A single tyrosine, the only one in its chain, stands on the largely helical surface of this target, a DUF6673 domain-containing protein. The surrounding helices offer a mix of hydrophobic, polar and charged side chains. The binder is a nanobody.

Target sequence: MNIFDKEFAFSSLNANDIERLEQAKAKLEKAEEAERQRAQQTPNMSYAEGIRGQCRIVEAFVDDVLGEGSAAALGLDGNDLGKALTVMTELTRAANQEKQKFDPSLLAPQLNREQRRKAKRRRHHG

Starting nanobody: QVQLVESGGGSVQAGGSLRLSCAASGSNFKIIISGWYRQAPGKQRELVAAILSYGVTDYADFVKGRFTISRDNAKNTVYLQMNSLKPEDTAVYYCKALVLSLGEGASPSDYWGQGTQVTVSS

Structure prediction before any mutation:
Amino acid sequence: MNIFDKEFAFSSLNANDIERLEQAKAKLEKAEEAERQRAQQTPNMSYAEGIRGQCRIVEAFVDDVLGEGSAAALGLDGNDLGKALTVMTELTRAANQEKQKFDPSLLAPQLNREQRRKAKRRRHHG
Amino acid sequence: QVQLVESGGGSVQAGGSLRLSCAASGSNFKIIISGWYRQAPGKQRELVAAILSYGVTDYADFVKGRFTISRDNAKNTVYLQMNSLKPEDTAVYYCKALVLSLGEGASPSDYWGQGTQVTVSS
């Protein structure tokens, strides 16, 4: 997978990589809940510290999916939520484009010529 | 993708109160930041208050403790409680959300409501 001209060992057609993505999504939700509880227990938390907390959550998701140190390699420094969300979006978009390329309807089982034409002509893109 | 609908605007006498609501609807989305902005005639739109998904808030200086932003995660709704209203608070109030999709879809972006009028009489 290529993101901003850097290569990462992730494929949406690799079962281990997809499992890692699903685990990262679950971990993201738990991290958001934990940060909500931390904010409730920190009545004088600044908005800037809140932004940093969200950056930590998004950057950890990037590292969980793409490998440790990936967020830093993509230029994330824990202070820029806009950039962190942009990286997360590019990751999601690249994974979806890879998945669309290998849509199972385009790889349908060997059909006779007539059935293959009918099955194939309706699918598409995204 | 995501639609924001404001409600709760109207006319009130100075010193009165109003509660604005902004309901978000759509599928497969997560709101990262919600906020309220206002625009008086002939003026630029300005931030009133913002709230992160986990409850940390920011307020414009002119609020001076009179307004409170809050959210109800179960309803995907953000609120602005406006107390001690002044004629200077007269404006169209807009809800804004910074939204992230974790499925297929567009880049994260800001979504805006249509606005709700708040009018404060002397």

All structures and binding effects here are computed, not measured in a laboratory. Residues are numbered sequentially along each chain, not by an antibody scheme. Each round mutates the best design so far, called the reference.

## Round 1: I32Y/L100V

Predicted affinity for I32Y/L100V: greatly improved. The starting nanobody cannot be placed reliably on the target, so there are no earlier contacts to compare. Now Y32, in CDR1, rests against target Q54 and L85, while V100, in CDR3, meets target L85 and T89. Covering that leucine from two loops may anchor the binder, though neither mutation is tested alone. Both enter the reference.

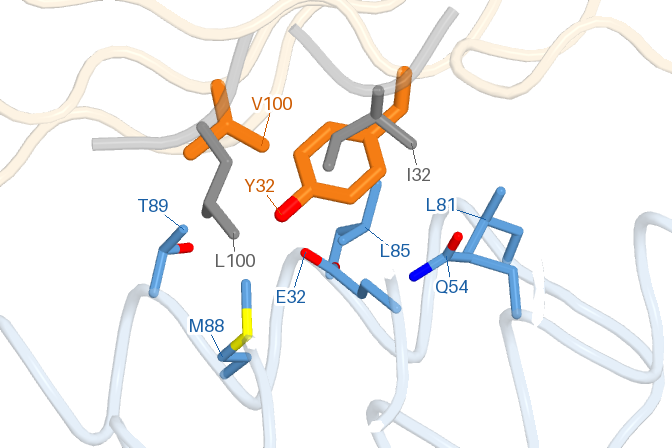
I32Y/L100V near target Q54, L85 and T89, with old side chains gray, new ones orange and target residues blue. Here and below, any dashes link polar atoms that lie close in one sampled model; the discussion ignores those that don't recur across predictions.

## Round 2: Y32I/S107T

Binding with Y32I/S107T is predicted to worsen. The restored isoleucine keeps target L85 but loses Q54, and binder I33 leaves target L81. In CDR3, threonine only grazes the target, as serine did. The longer reach of tyrosine plausibly matters, and the reference keeps it.

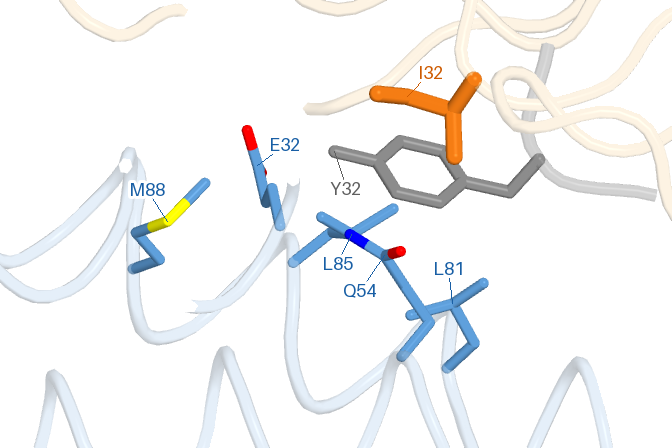
Y32I beside target Q54, L81 and L85.

## Round 3: L52F/S107N

The L52F/S107N variant is expected to bind about as strongly as the reference. In CDR2, phenylalanine covers the same patch as leucine: target Y47, G50 and I51. Binder N107 stays peripheral. Elsewhere, gains such as binder Y32 reaching target M88 may offset binder Y54 leaving target R36 and A39. Neither mutation is kept.

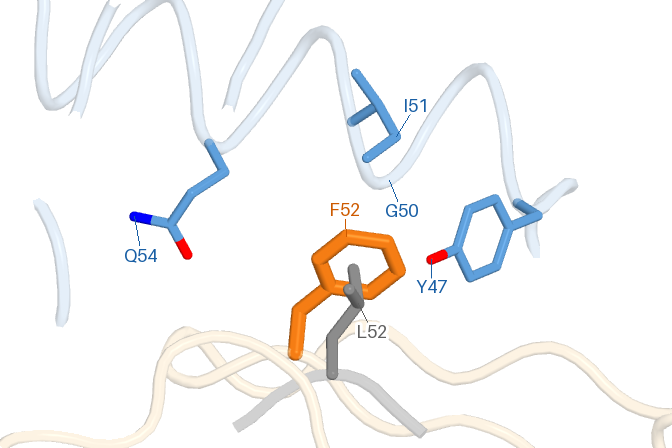
L52F against target Y47, G50 and I51.

## Round 4: I33L/Y54R

Predicted affinity for I33L/Y54R: severely compromised. In the reference, binder I33 touches target L81, while Y54, in CDR2, lies against target E35, R36, A39, G50 and Q54 and hydrogen-bonds to the G50 backbone. The variant has no dependable placement, so its contacts cannot explain the loss. Arginine might sit poorly beside target R36, but either mutation could be responsible. The reference stands.

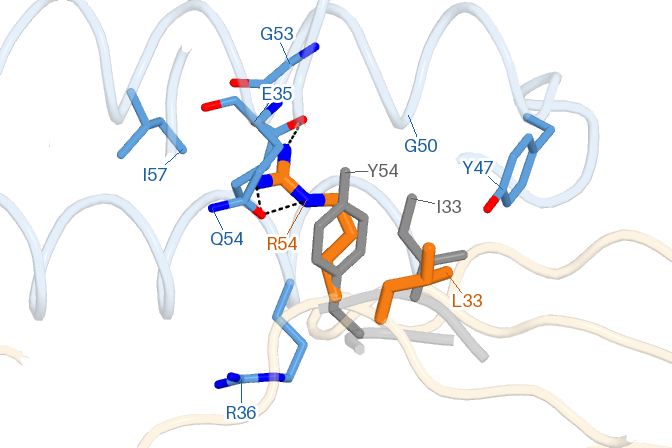
I33L/Y54R with target E35, R36, Y47, G50 and Q54.

## Round 5: D58Y/L98R

Modelled binding with D58Y/L98R roughly holds. Binder position 58 leans on target Y47 with either side chain. In CDR3, R98 preserves leucine's contact with target L85 and adds a hydrogen bond to the target G82 backbone, while binder P108 loses target L85 and T86. A new hydrogen bond need not bring a net gain, since its partners must first give up water. The pair is dropped.

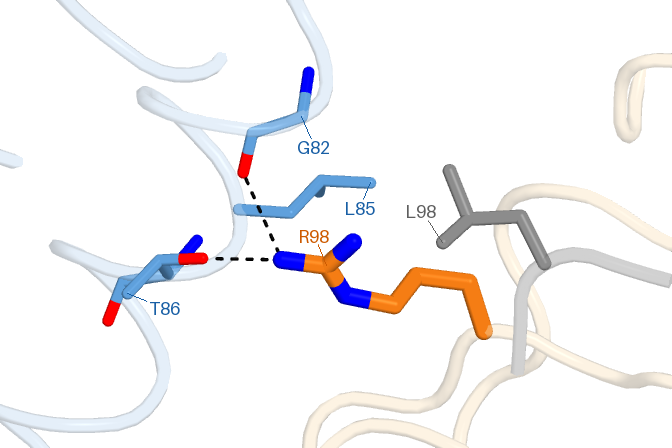
L98R near target G82, L85 and T86.

## Round 6: G105Y/S107Y

The G105Y/S107Y variant is predicted to bind about as well as the reference. Both original CDR3 residues merely brush the target. Y107 now lies against target R93 and hydrogen-bonds to it, whereas Y105 finds no lasting partner. The added contact brings no evident benefit, and the reference is unchanged.

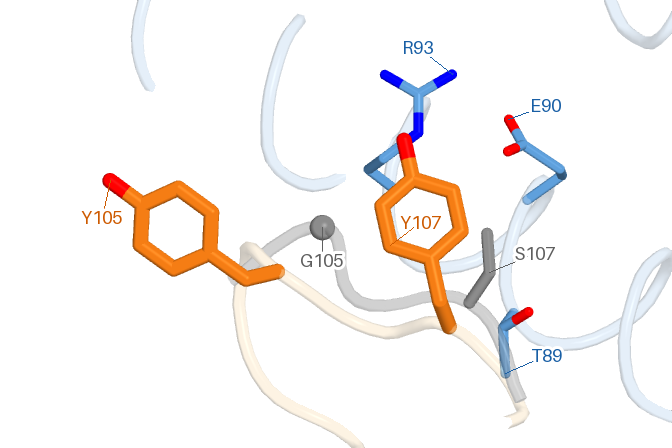
G105Y/S107Y near target T89, E90 and R93.

## Round 7: Y54N/L102F

Predicted affinity for Y54N/L102F: greatly improved. Binder N54 retains most of tyrosine's contacts, including the bond to the target G50 backbone, and adds a hydrogen bond to target E35. A compact amide seems well suited to serving both acceptors. In CDR3, F102 settles on target T92, where leucine had no stable contact.

Nearby, binder S53 gains a hydrogen bond to target Q54 and binder V56 reaches target G50, although binder Y32 leaves target Q54. The credit belongs to the pair, and both mutations carry forward.

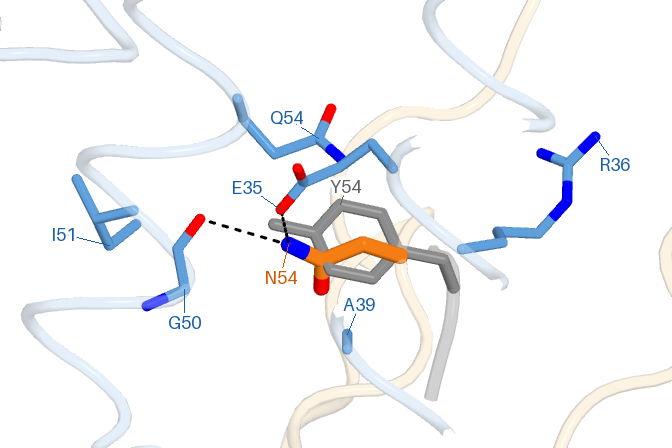
Y54N among target E35, R36, A39, G50 and Q54.

## Round 8: V56G/E104Y

Computed binding with V56G/E104Y worsens. Binder V56, in CDR2, fits against target M45, Y47 and G50, whereas glycine only skims this area. Binder position 104 makes a glancing contact before and after. Lost hydrophobic packing and a more flexible backbone are plausible causes. Neither mutation is kept.

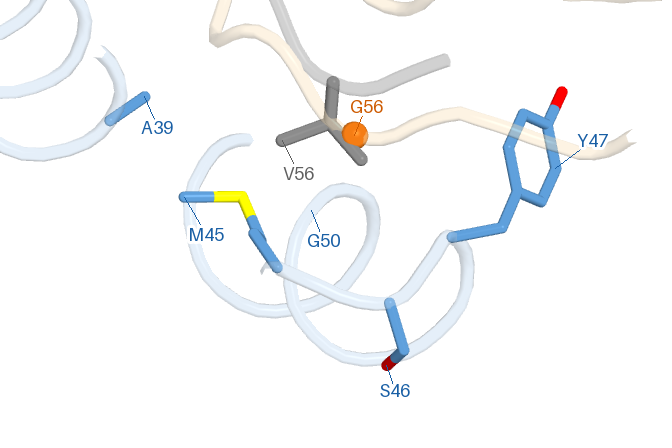
V56G beside target M45, S46, Y47 and G50.

## Round 9: K30A/N54D

The K30A/N54D variant is expected to bind far less strongly. Alanine removes the salt bridge between binder K30, in CDR1, and target E32. Aspartate resembles asparagine in shape, but it cannot donate the same hydrogen bonds and puts a negative charge beside target E35. The binder shifts, also losing its Y32 hydrogen bond to target E32 and its V56 contact with target G50. Both mutations appear ill matched to this acidic stretch, and both are discarded.

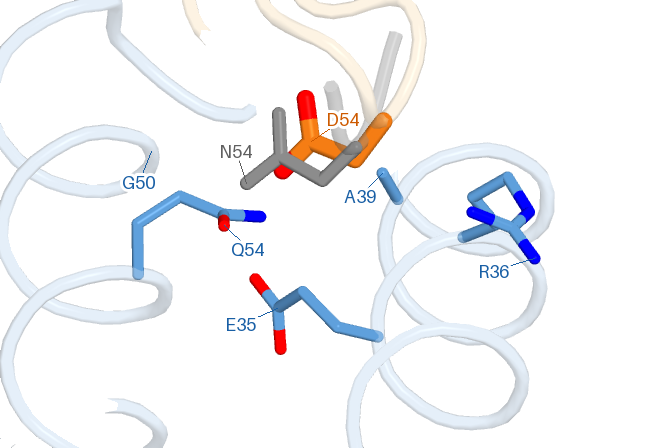
N54D near target E35, R36 and G50.

## Round 10: L52W/S107T

Predicted affinity for L52W/S107T: severely compromised. No reliable bound arrangement emerges. In the reference, binder L52 sits against target Y47, G50 and I51, while S107 hardly reaches target T89. Phenylalanine was tolerated at position 52 earlier, so tryptophan may exceed the available room, though that is an inference. The reference stays.

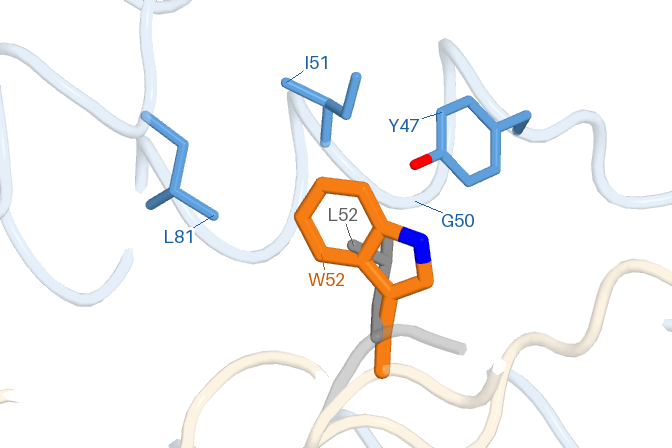
L52W with target Y47, G50, I51 and L81.

## Round 11: K30L/L52V/N54R/P108N

Binding with K30L/L52V/N54R/P108N is predicted to worsen sharply. These mutations replace the binder's salt-bridging K30, hydrophobic L52 and hydrogen-bonding N54, along with P108, which lies on target L85, T86 and T89. The variant cannot be positioned with confidence, and the blame cannot be divided. Arginine at binder position 54 has now accompanied two large losses, though never alone. Nothing carries forward.

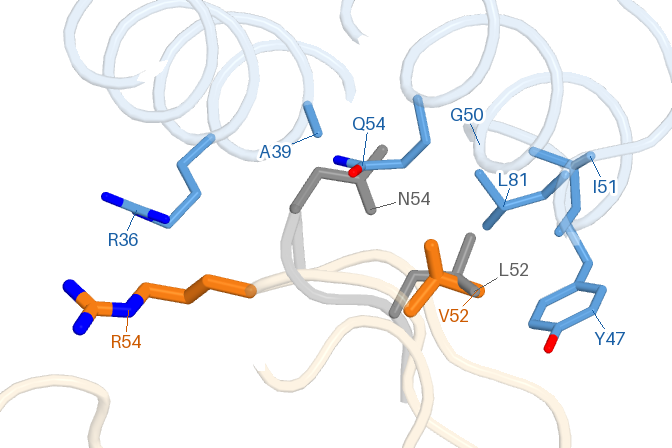
L52V/N54R, laid onto the reference's pose, near target R36, Y47, G50 and Q54.

## Round 12: A50L/F102S

The A50L/F102S variant is modelled to bind about as strongly as the reference. In CDR2, L50 makes fuller contact with target Y47 than alanine did, while S102 gives up target T92. Binder V100 also picks up target T89. Either the ring at position 102 is dispensable or the gains balance its loss. The reference is retained.

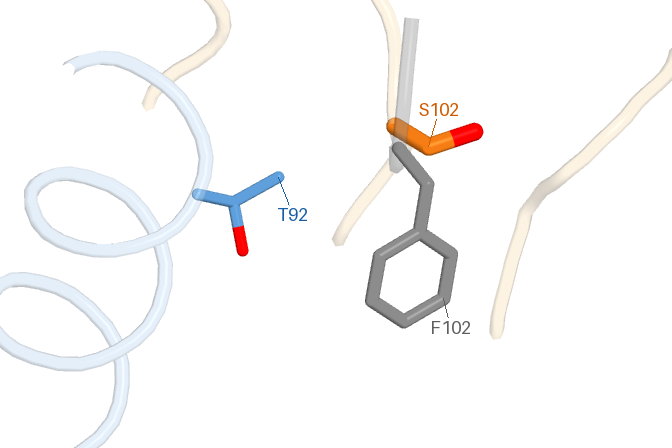
F102S beside target T92.

## Round 13: Y32F/I33F/V56I/A106L

Predicted affinity for Y32F/I33F/V56I/A106L: essentially unaltered. The binder shifts. Its F32 lacks the hydroxyl to bond with target E32, but keeps target L85 and M88 and adds V58. Binder F33 leaves target L81, I56 extends to target A39, and L106 grazes target R93. Extra hydrophobic contact may compensate for what is lost. None of these mutations is adopted.

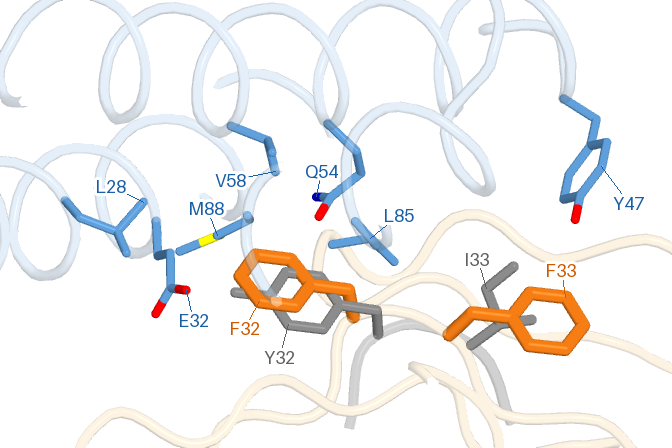
Y32F/I33F among target E32, Y47, V58, L85 and M88.

## Round 14: T57A/P108L

Computed binding with T57A/P108L improves. The direct contacts do not explain why: binder position 57 still brushes target Y47, and L108 covers target L85, T86 and T89 as proline did. However, binder A106 now rests on target T92 and R93, so replacing the rigid proline may let CDR3 settle differently. Both mutations join the reference.

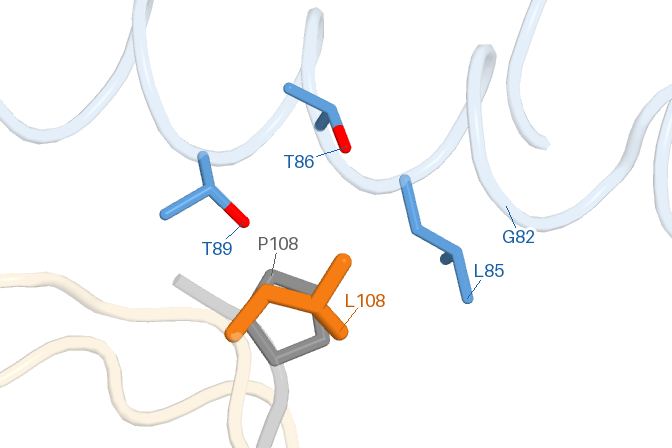
P108L against target L85, T86 and T89.

## Round 15: I31T/S53R/F102Y/G105D

The I31T/S53R/F102Y/G105D variant is predicted to bind more strongly. Binder R53 trades serine's hydrogen bond with target Q54 for a salt bridge with target E32. D105 pairs with target R93, where glycine had no steady partner, and binder K30 gains a bridge to target E29. Binder position 31 remains out of contact and 102 remains marginal. Charge complementarity is the likeliest explanation, though no mutation is isolated. All four are kept.

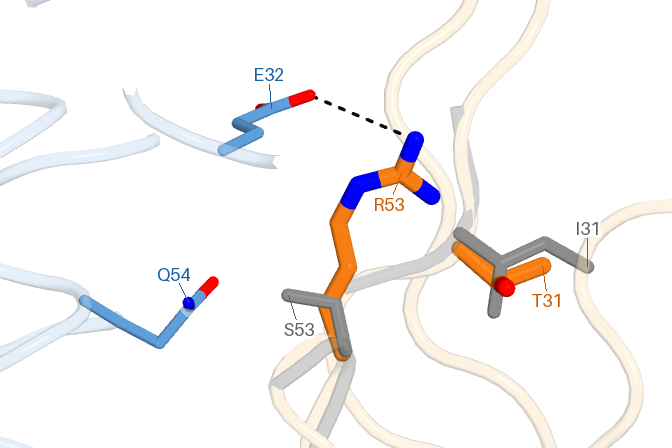
I31T/S53R near target E32 and Q54.

## What the predictions favor

The round 15 design is the best overall, with a confidently modelled interface and far better predicted binding than the start. It carries I31T/Y32 in CDR1, where the tyrosine comes from I32Y, together with S53R/Y54N/T57A in CDR2 and L100V/F102Y/G105D/P108L in CDR3, position 102 having first passed through L102F.

Final nanobody: QVQLVESGGGSVQAGGSLRLSCAASGSNFKTYISGWYRQAPGKQRELVAAILRNGVADYADFVKGRFTISRDNAKNTVYLQMNSLKPEDTAVYYCKALVVSYGEDASLSDYWGQGTQVTVSS

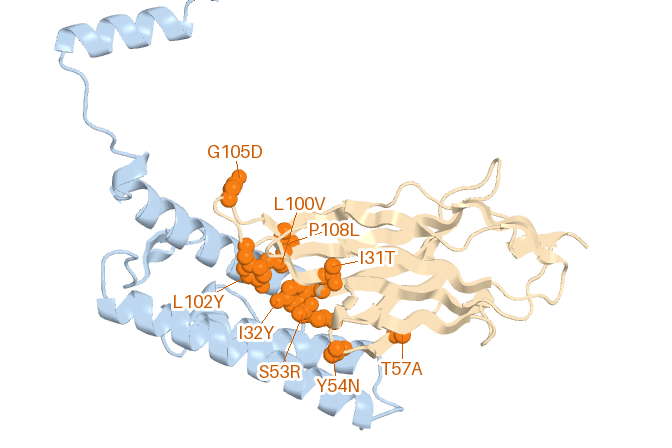
The final complex, with the target pale blue, the binder pale orange and side chains that differ from the start as orange spheres.

The predictions favor hydrophobic cover over two target patches. Around target Y47, binder position 52 suits leucine or phenylalanine, and 56 suits valine or isoleucine. Along target L81, L85, M88 and T89, the favored binder offers an aromatic ring at 32 and aliphatic side chains at 33, 100 and 108.

Around these patches, they favor matched polar groups: a small neutral hydrogen-bond donor at binder 54 for target E35 and G50, positive charges at binder 30 and 53 for target E29 and E32, and a negative charge at binder 105 for target R93.

Although every mutation was tested alongside others, the predictions argue against isoleucine at binder 32, tryptophan at 52, aspartate or arginine at 54, glycine at 56, and giving up the lysine at 30.